# Mutating an antibody Fv against an Actinoplanes Ig-like domain-containing protein

A loop aspartate, met by both the heavy and the light chain of the starting antibody Fv, is the most distinctive residue of this site. The target is an Ig-like domain-containing protein from Actinoplanes, and the sequence shown may be one domain of it. All structures and binding effects described here are computed, not measured.

Target sequence: MLALLGVLAGCSGTEDRATPAPSTAVPSAKAGFGGPTPTPVPATEVEESRFRTPTQNIACVLTDSEVRCDIVRKKWSAPSKPSDCSLDWGNGMAVSDGKATFTCAGDTVVGTSTSTLKYGRAVRSGTVRCDSVHTGLTCKDEETGHGFTLASGKYELF

Starting Fv: VH: QVQLVQSGAEVKKPGASVKVSCKGSGYIFQLYILHWVRQAPGQRLEWIGEISPGRDEAKYNQKFKGRVTLTVDISASTAYMELSSLRSEDTAVYYCARAGFLTADGVRLRIWGQGTLVTVSS VL: DVVMTQSPLSLPVTPGEPASISCRSSQSLVTDSGNTRLNWYLQKPGQSPQLLIYGASNKASGVPDRFSGSGSGTDFTLKISRVEAEDVGVYYCMQHFQIPYTFGQGTKVEIK

Backbone model:
């Protein structure tokens, strides 16, 4: 049942294989840096996903309508560390309560991943989805439209 | 679903200790800071302290001055608050609460346990 | 310790009417980065507290649009544009600018 309802995958009652339909959902506000807005792919629904990008440069924990991602190698500098952050700064971002921000963290999600979110795939928990493409990882709250895109060469909070 | 479930009510005599447990489920326990807050009858909420399970590191309200100890058992996804040398004014409901991911927005206590009534009486 | 002072302490309201609760801190709650360390919580009768507003003005996920927060520095306001019966309970402001984190006395909102 599930398979169908999907696009997925499955072929329905015929031999023809359905292509992924262009989504009629509102296009993601951003799906990467500055390029044309791609057709959204269906997200895999999960309660929790501990995933990394294919290069292993970005690791994320997505659960309960929030996500935290940490980046290992980056060529950009984070904004100045807030004086009330007594922990590490500049290596992580989160979408929480519908808002995207840098994290103030004393730990890391790097090394906790149990799966890889392959390029062209998306995963969602509650209102937050993450899309993986070779130019970066985008995580966004679909109710508010706020999120981030993260890559070794640049970042964006939107 | 994300939940914090606390141990049941306790009745203690002055001078005793109490240890309240808080079991988390539905999330990755070590990635979130847990806070403890109490509320005496008819009084405001009072922050006791916080613990980072991933760092095994706690910070305390100095008012409790060595009487409170916060600990965690990551393998059991459970936090503990122990309060010693109990007095009648320690009678309160004790809550654990989980913050959201620590961000530049600071502390946001989104998920609360059901509370544990501790009654201290002779 | 940072002292948090709420007014009024009791607020009887008629359903459908607005409500406004004031909170004042004994020092500024604004960090060097411009973040305001002021939250609002609601404790409904017999329940645990729930987060309504963080950063003085940001609604937490799932909080109805009738709730809004404002203010800066030391003076903060929570407004309910049209009170509903489910809004009864005690409202607390909380600072988390410095340890120990402290709460206001609470404002009990009840239907008159």

Numbering runs sequentially along each chain, with antibody residues marked heavy or light. The aspartate is target D97, which forms salt bridges with heavy R108 and R110 of CDR-H3. Target E66 pairs with heavy R98 and R110, and target D84 with light R37. Each variant is built on and compared with the template, the best design so far.

## 1. Heavy L102I

What happens when heavy L102I moves a side-chain branch in CDR-H3?

Prediction: The variant ranks about the same, and the template stays. Both residues rest against target C104 and form a backbone-to-backbone hydrogen bond with it, so these two nonpolar shapes appear interchangeable here.

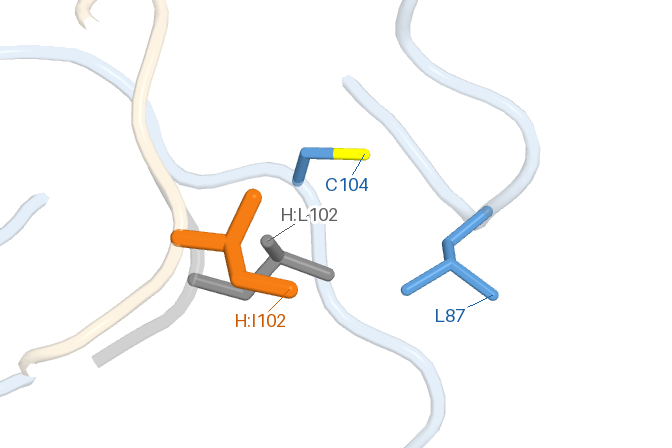
Heavy L102I beside target L87 and C104, with the old side chain gray, the new one orange and target residues blue. The close-ups each come from a single predicted structure, whose polar contacts are dashed; only those that persist from model to model count as bonds in the text.

## 2. Heavy R108Y and R110K

How does CDR-H3 respond to heavy R108Y with heavy R110K?

Prediction: The pair is expected to hurt and is dropped. In the template, heavy R108 bonds to target S96 and D97, while heavy R110 bridges target E66 and D97. The variant cannot be placed reliably, so its contacts are unknown. Tyrosine lacks the charge and lysine offers fewer hydrogen bond donors, and either could matter on this acidic patch.

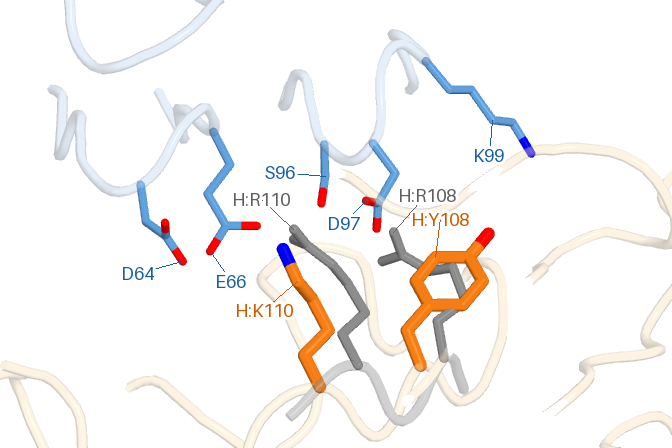
Heavy R108Y and R110K with target D64, E66, S96, D97 and K99.

## 3. Heavy G100P and R110P

What do prolines from heavy G100P and R110P do in the same loop?

Prediction: Predicted affinity falls, leaving the template unchanged. Heavy G100 has no lasting target contact, whereas heavy R110 supplies salt bridges that proline cannot make. Lost charge or a constrained backbone could be responsible, but the variant's binding geometry is too uncertain to tell.

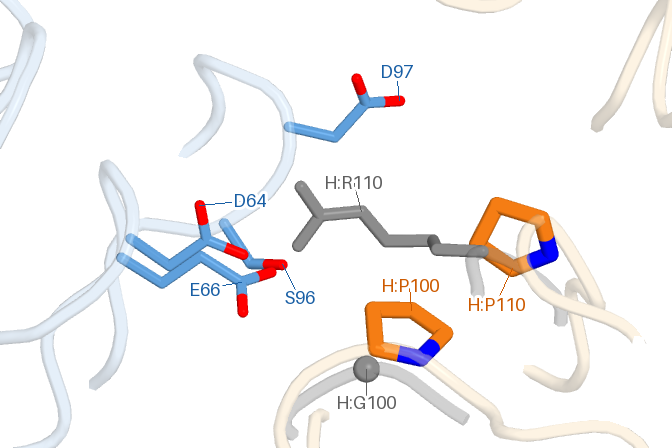
Heavy G100P and R110P with target D64, E66, S96 and D97.

## 4. Heavy R55S and L102W

What if heavy R55S shrinks a CDR-H2 residue while heavy L102W enlarges one in CDR-H3?

Prediction: Expected binding hardly moves, and neither mutation is kept. Serine gives up the arginine's contact with target L87 and G106. Tryptophan lies against target W89, T103 and C104 but loses the backbone hydrogen bond, while heavy R98 gains a salt bridge to target D64. Gains and losses may cancel.

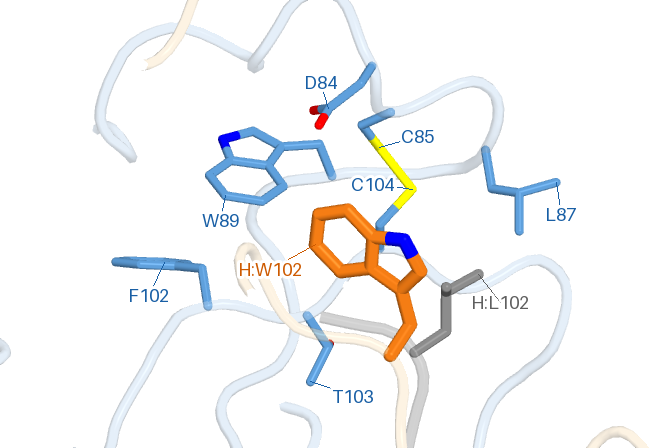
Heavy L102W among target L87, W89, T103 and C104.

## 5. Heavy R55Q

Does heavy R55Q, which removes a CDR-H2 charge, make a difference?

Prediction: The ranking is essentially level, so the template remains. Glutamine only grazes target L87, G106 and D107, and heavy R110 adds a hydrogen bond to the backbone of target D64. The closer fit of heavy R55 seems to contribute little.

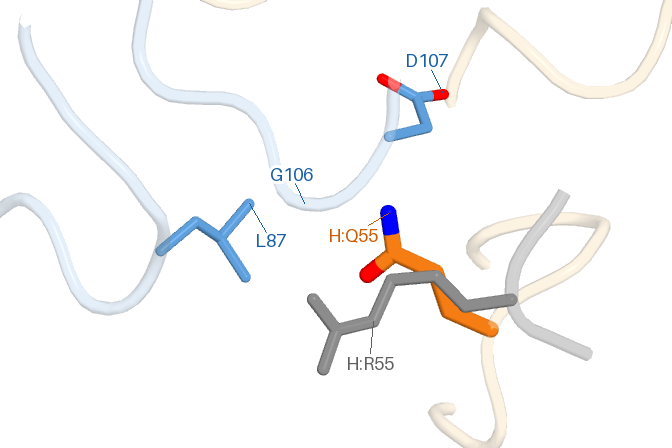
Heavy R55Q near target L87, G106 and D107.

## 6. Heavy R110D and light S61D

How do aspartates fare when heavy R110D accompanies light S61D in CDR-L2?

Prediction: The variant ranks far worse and is discarded. In the template, heavy R110 pairs with target E66 and D97, and the backbone of light S61 bonds to target D97. No dependable geometry emerges for the variant. Repulsion from the target's acids is a plausible cause, though this variant cannot separate the mutations.

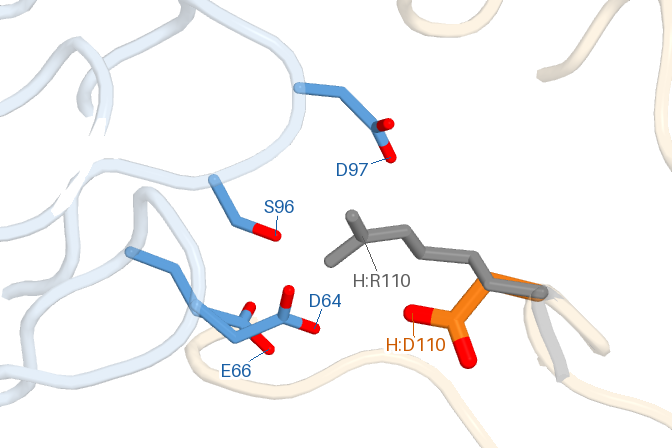
Heavy R110D, laid onto the template's pose, with target D64, E66, S96 and D97.

## 7. Heavy G26N and D105E

What follows from heavy G26N in CDR-H1 plus heavy D105E in CDR-H3?

Prediction: Modelled binding holds steady, and the pair is not carried forward. Asparagine, like glycine, only skims target T63. Glutamate preserves the salt bridge to target K99, suggesting that either length of acid fits.

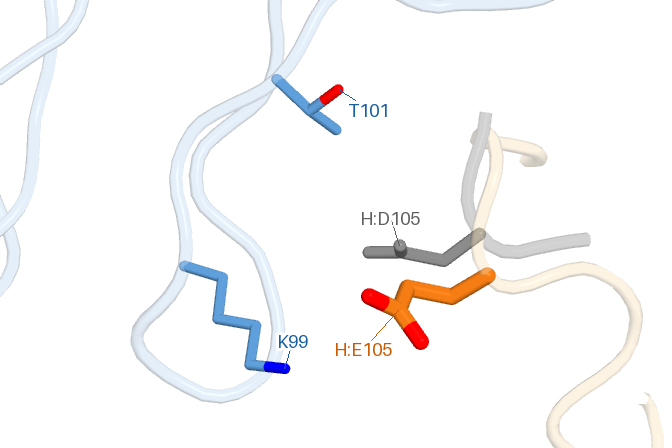
Heavy D105E beside target K99 and T101.

## 8. Heavy L102P

What is the effect of heavy L102P in CDR-H3?

Prediction: It is predicted to boost binding, and this variant becomes the template. Proline keeps the backbone hydrogen bond with target C104 while shifting its close contact to target A105. Heavy R55 loses contact with target G106, and heavy R108 its bond to target S96. Proline's ring restricts the backbone and may hold the loop in a suitable shape.

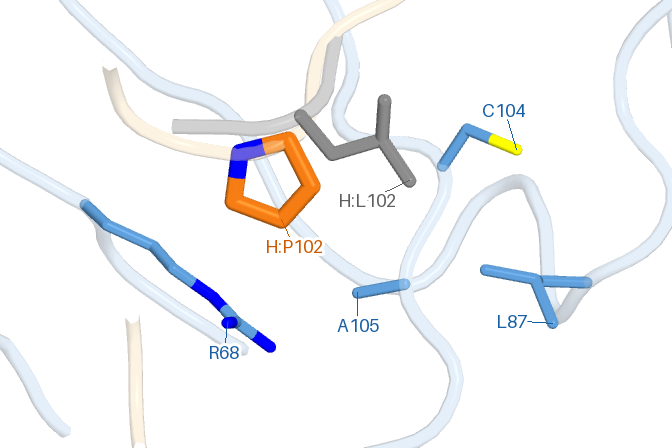
Heavy L102P with target R68, L87, C104 and A105.

## 9. Heavy Q30R and F101V

How does heavy Q30R in CDR-H1 combine with heavy F101V in CDR-H3?

Prediction: Predicted affinity rises sharply, and both mutations enter the template. Valine still sits against target E66, R68 and A94, giving up target V67. The new arginine only brushes target D107, as glutamine does, along with target T108 and T112.

Elsewhere, heavy I28 reaches target T112, heavy L31 meets target D107, and heavy R108 regains its bond to target S96. Hydrogen bonds from heavy Y32 to target E66 and light D32 to target S83 disappear. The smaller valine may let CDR-H1 settle closer, or arginine may suit the nearby acid, but neither is tested alone.

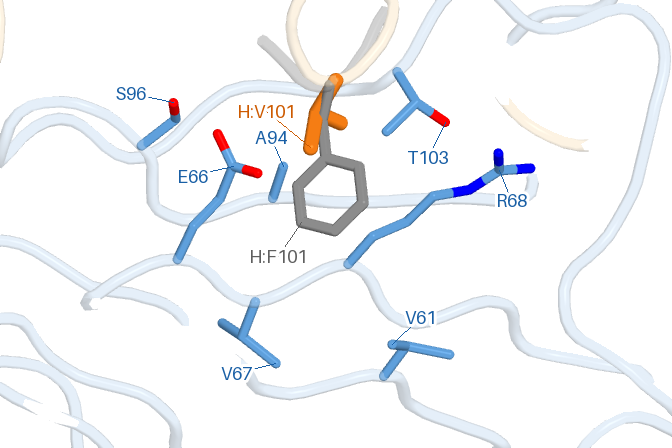
Heavy F101V among target E66, V67, R68 and A94.

## 10. Light S61D

What does light S61D do by itself?

Prediction: It ranks about even with the template, which keeps serine. The backbone bond to target D97 survives, and a new hydrogen bond to target T127 may be offset by the like charges of target D141 and E143. This points to heavy R110D as the likelier problem in variant 6, although the templates differ.

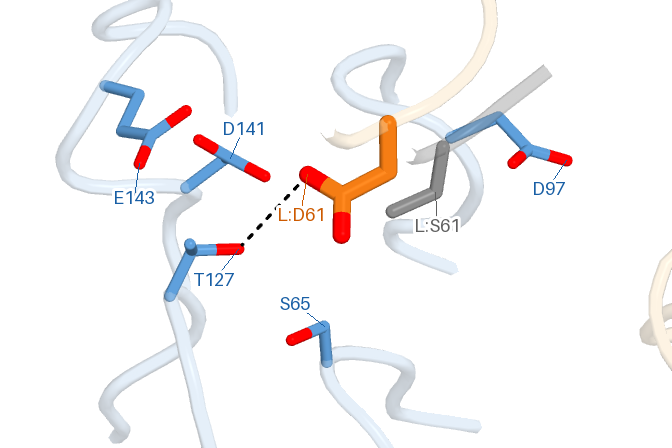
Light S61D with target D97, T127, D141 and E143.

## 11. Heavy G100T

What happens when heavy G100T adds a small polar side chain to CDR-H3?

Prediction: The mutation is expected to help and joins the template. Where glycine makes no persistent contact, threonine lightly meets target E66, S96 and D97. Light S61 gains a further hydrogen bond to target D97, while light N35 loses contact with target D84. Such faint direct contacts explain little, so threonine may act by steadying the loop.

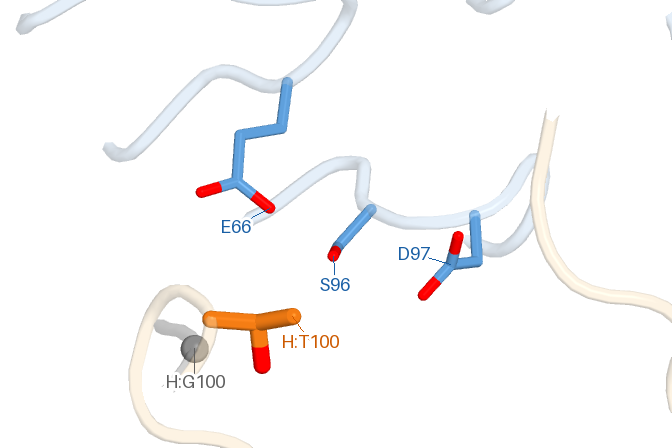
Heavy G100T near target E66, S96 and D97.

## 12. Heavy V101H, light R37K and light Y54H

What comes of heavy V101H together with light R37K in CDR-L1 and light Y54H in the framework?

Prediction: The combination is predicted to diminish binding greatly and is set aside. Local contacts largely persist: heavy H101 meets target E66, R68 and A94, light K37 pairs with target D84, and light H54 bonds to target D97.

However, the valine's backbone hydrogen bond to target E66 goes, as do links from heavy I28 to target V61, heavy R110 to target D64 and light S61 to target D97. These losses may outweigh gains such as a salt bridge between heavy R30 and target D107. No single mutation can be blamed.

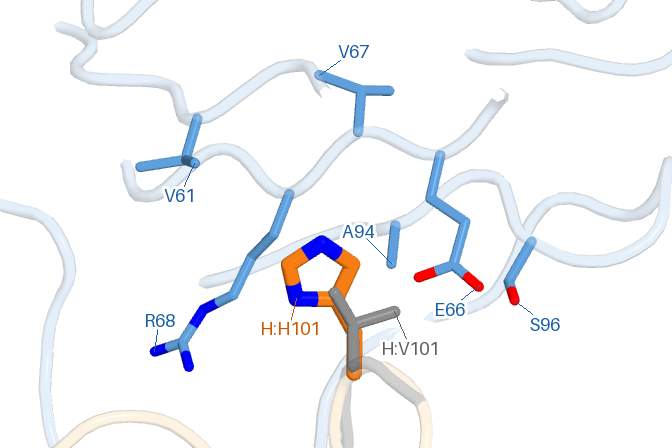
Heavy V101H among target V61, E66, R68 and A94.

## 13. Heavy P102Y

How does an aromatic ring compare with proline in heavy P102Y?

Prediction: Predicted affinity falls steeply, so proline stays. Tyrosine keeps the backbone bond with target C104 but leaves target A105. Heavy R110 loses its salt bridges to target D64 and E66, and new ones from heavy R30 to target D107 and heavy R55 to target D88 apparently fail to compensate. Since tryptophan is tolerated in variant 4, losing proline's constraint is a likelier explanation than bulk alone.

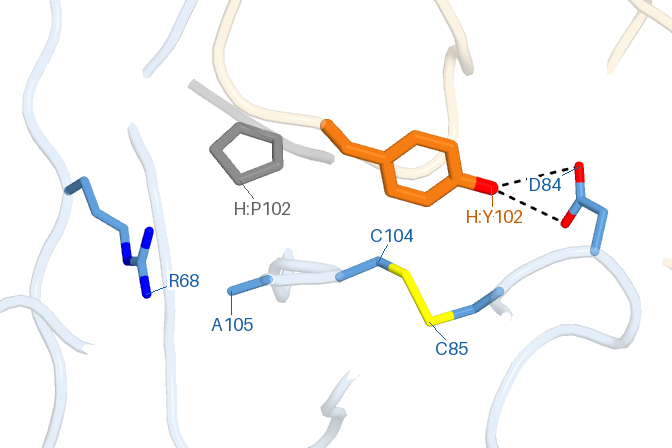
Heavy P102Y with target R68, D84, C104 and A105.

## 14. Heavy G54S, light K59R and light A60H

What results from heavy G54S in CDR-H2 with light K59R and A60H in CDR-L2?

Prediction: The variant ranks better and becomes the template. Heavy S54 fits against target D107 and hydrogen-bonds to it, where glycine has no stable contact. Light H60 does likewise with target D97, which alanine scarcely reaches, while light R59 remains as peripheral as lysine.

CDR-H3 contacts also shift: heavy P102 takes over target R68 from heavy V101, and heavy D105 loses its salt bridge to target K99. The new hydrogen bonds plausibly drive the gain, but no mutation is isolated.

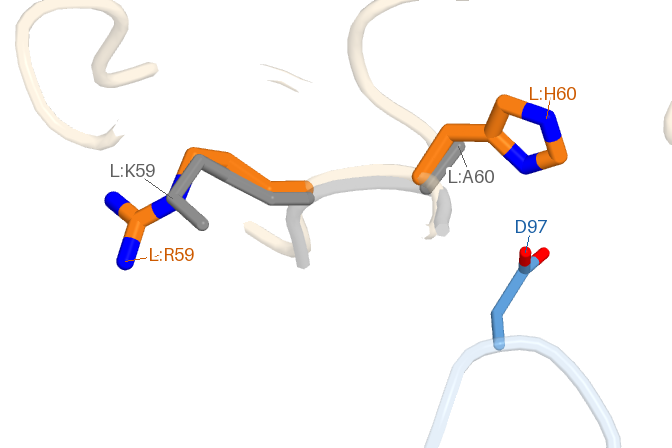
Light A60H and K59R beside target D97.

## What does this target want from a binder?

Variant 14 is the best design overall, ranking far better than the start with a confidently predicted interface. It carries heavy Q30R, G54S, G100T, F101V and L102P, plus light K59R and A60H.

Final Fv: VH: QVQLVQSGAEVKKPGASVKVSCKGSGYIFRLYILHWVRQAPGQRLEWIGEISPSRDEAKYNQKFKGRVTLTVDISASTAYMELSSLRSEDTAVYYCARATVPTADGVRLRIWGQGTLVTVSS VL: DVVMTQSPLSLPVTPGEPASISCRSSQSLVTDSGNTRLNWYLQKPGQSPQLLIYGASNRHSGVPDRFSGSGSGTDFTLKISRVEAEDVGVYYCMQHFQIPYTFGQGTKVEIK

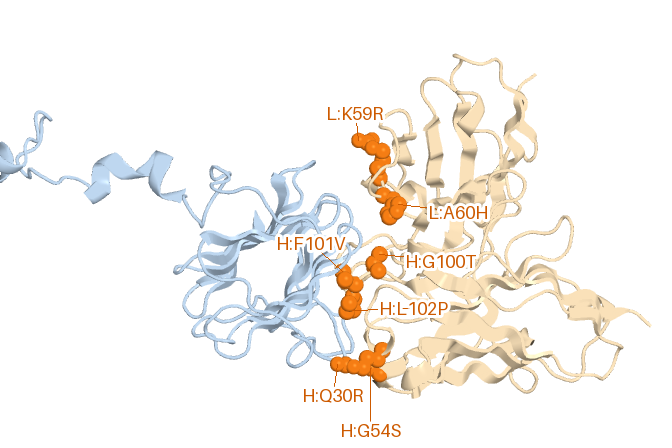
The final complex, with the target pale blue, the Fv pale orange and side chains that differ from the start as orange spheres.

The predictions favor positive charges and hydrogen bond donors facing the target's acids. Heavy R98, R108 and R110 together engage target D64, E66 and D97, while light R37 pairs with target D84. Light Y54, H60 and S61 surround target D97, and heavy S54 offers a small polar group to target D107.

They also favor compact side chains in the middle of CDR-H3: threonine at heavy 100, valine at heavy 101 (introduced alongside heavy Q30R), and proline at heavy 102, with its backbone bonded to target C104. Nonpolar heavy I28 covers target R50, V61 and T112. Heavy 26, 55 and 105 appear tolerant of the substitutions tried.

The predictions argue against replacing heavy R110, especially with an acid, although every such variant carries a second mutation. They also disfavor tyrosine in place of heavy P102 and the combination of heavy V101H with light R37K and Y54H. Extra salt bridges elsewhere do not appear to make up for disturbed CDR-H3 contacts.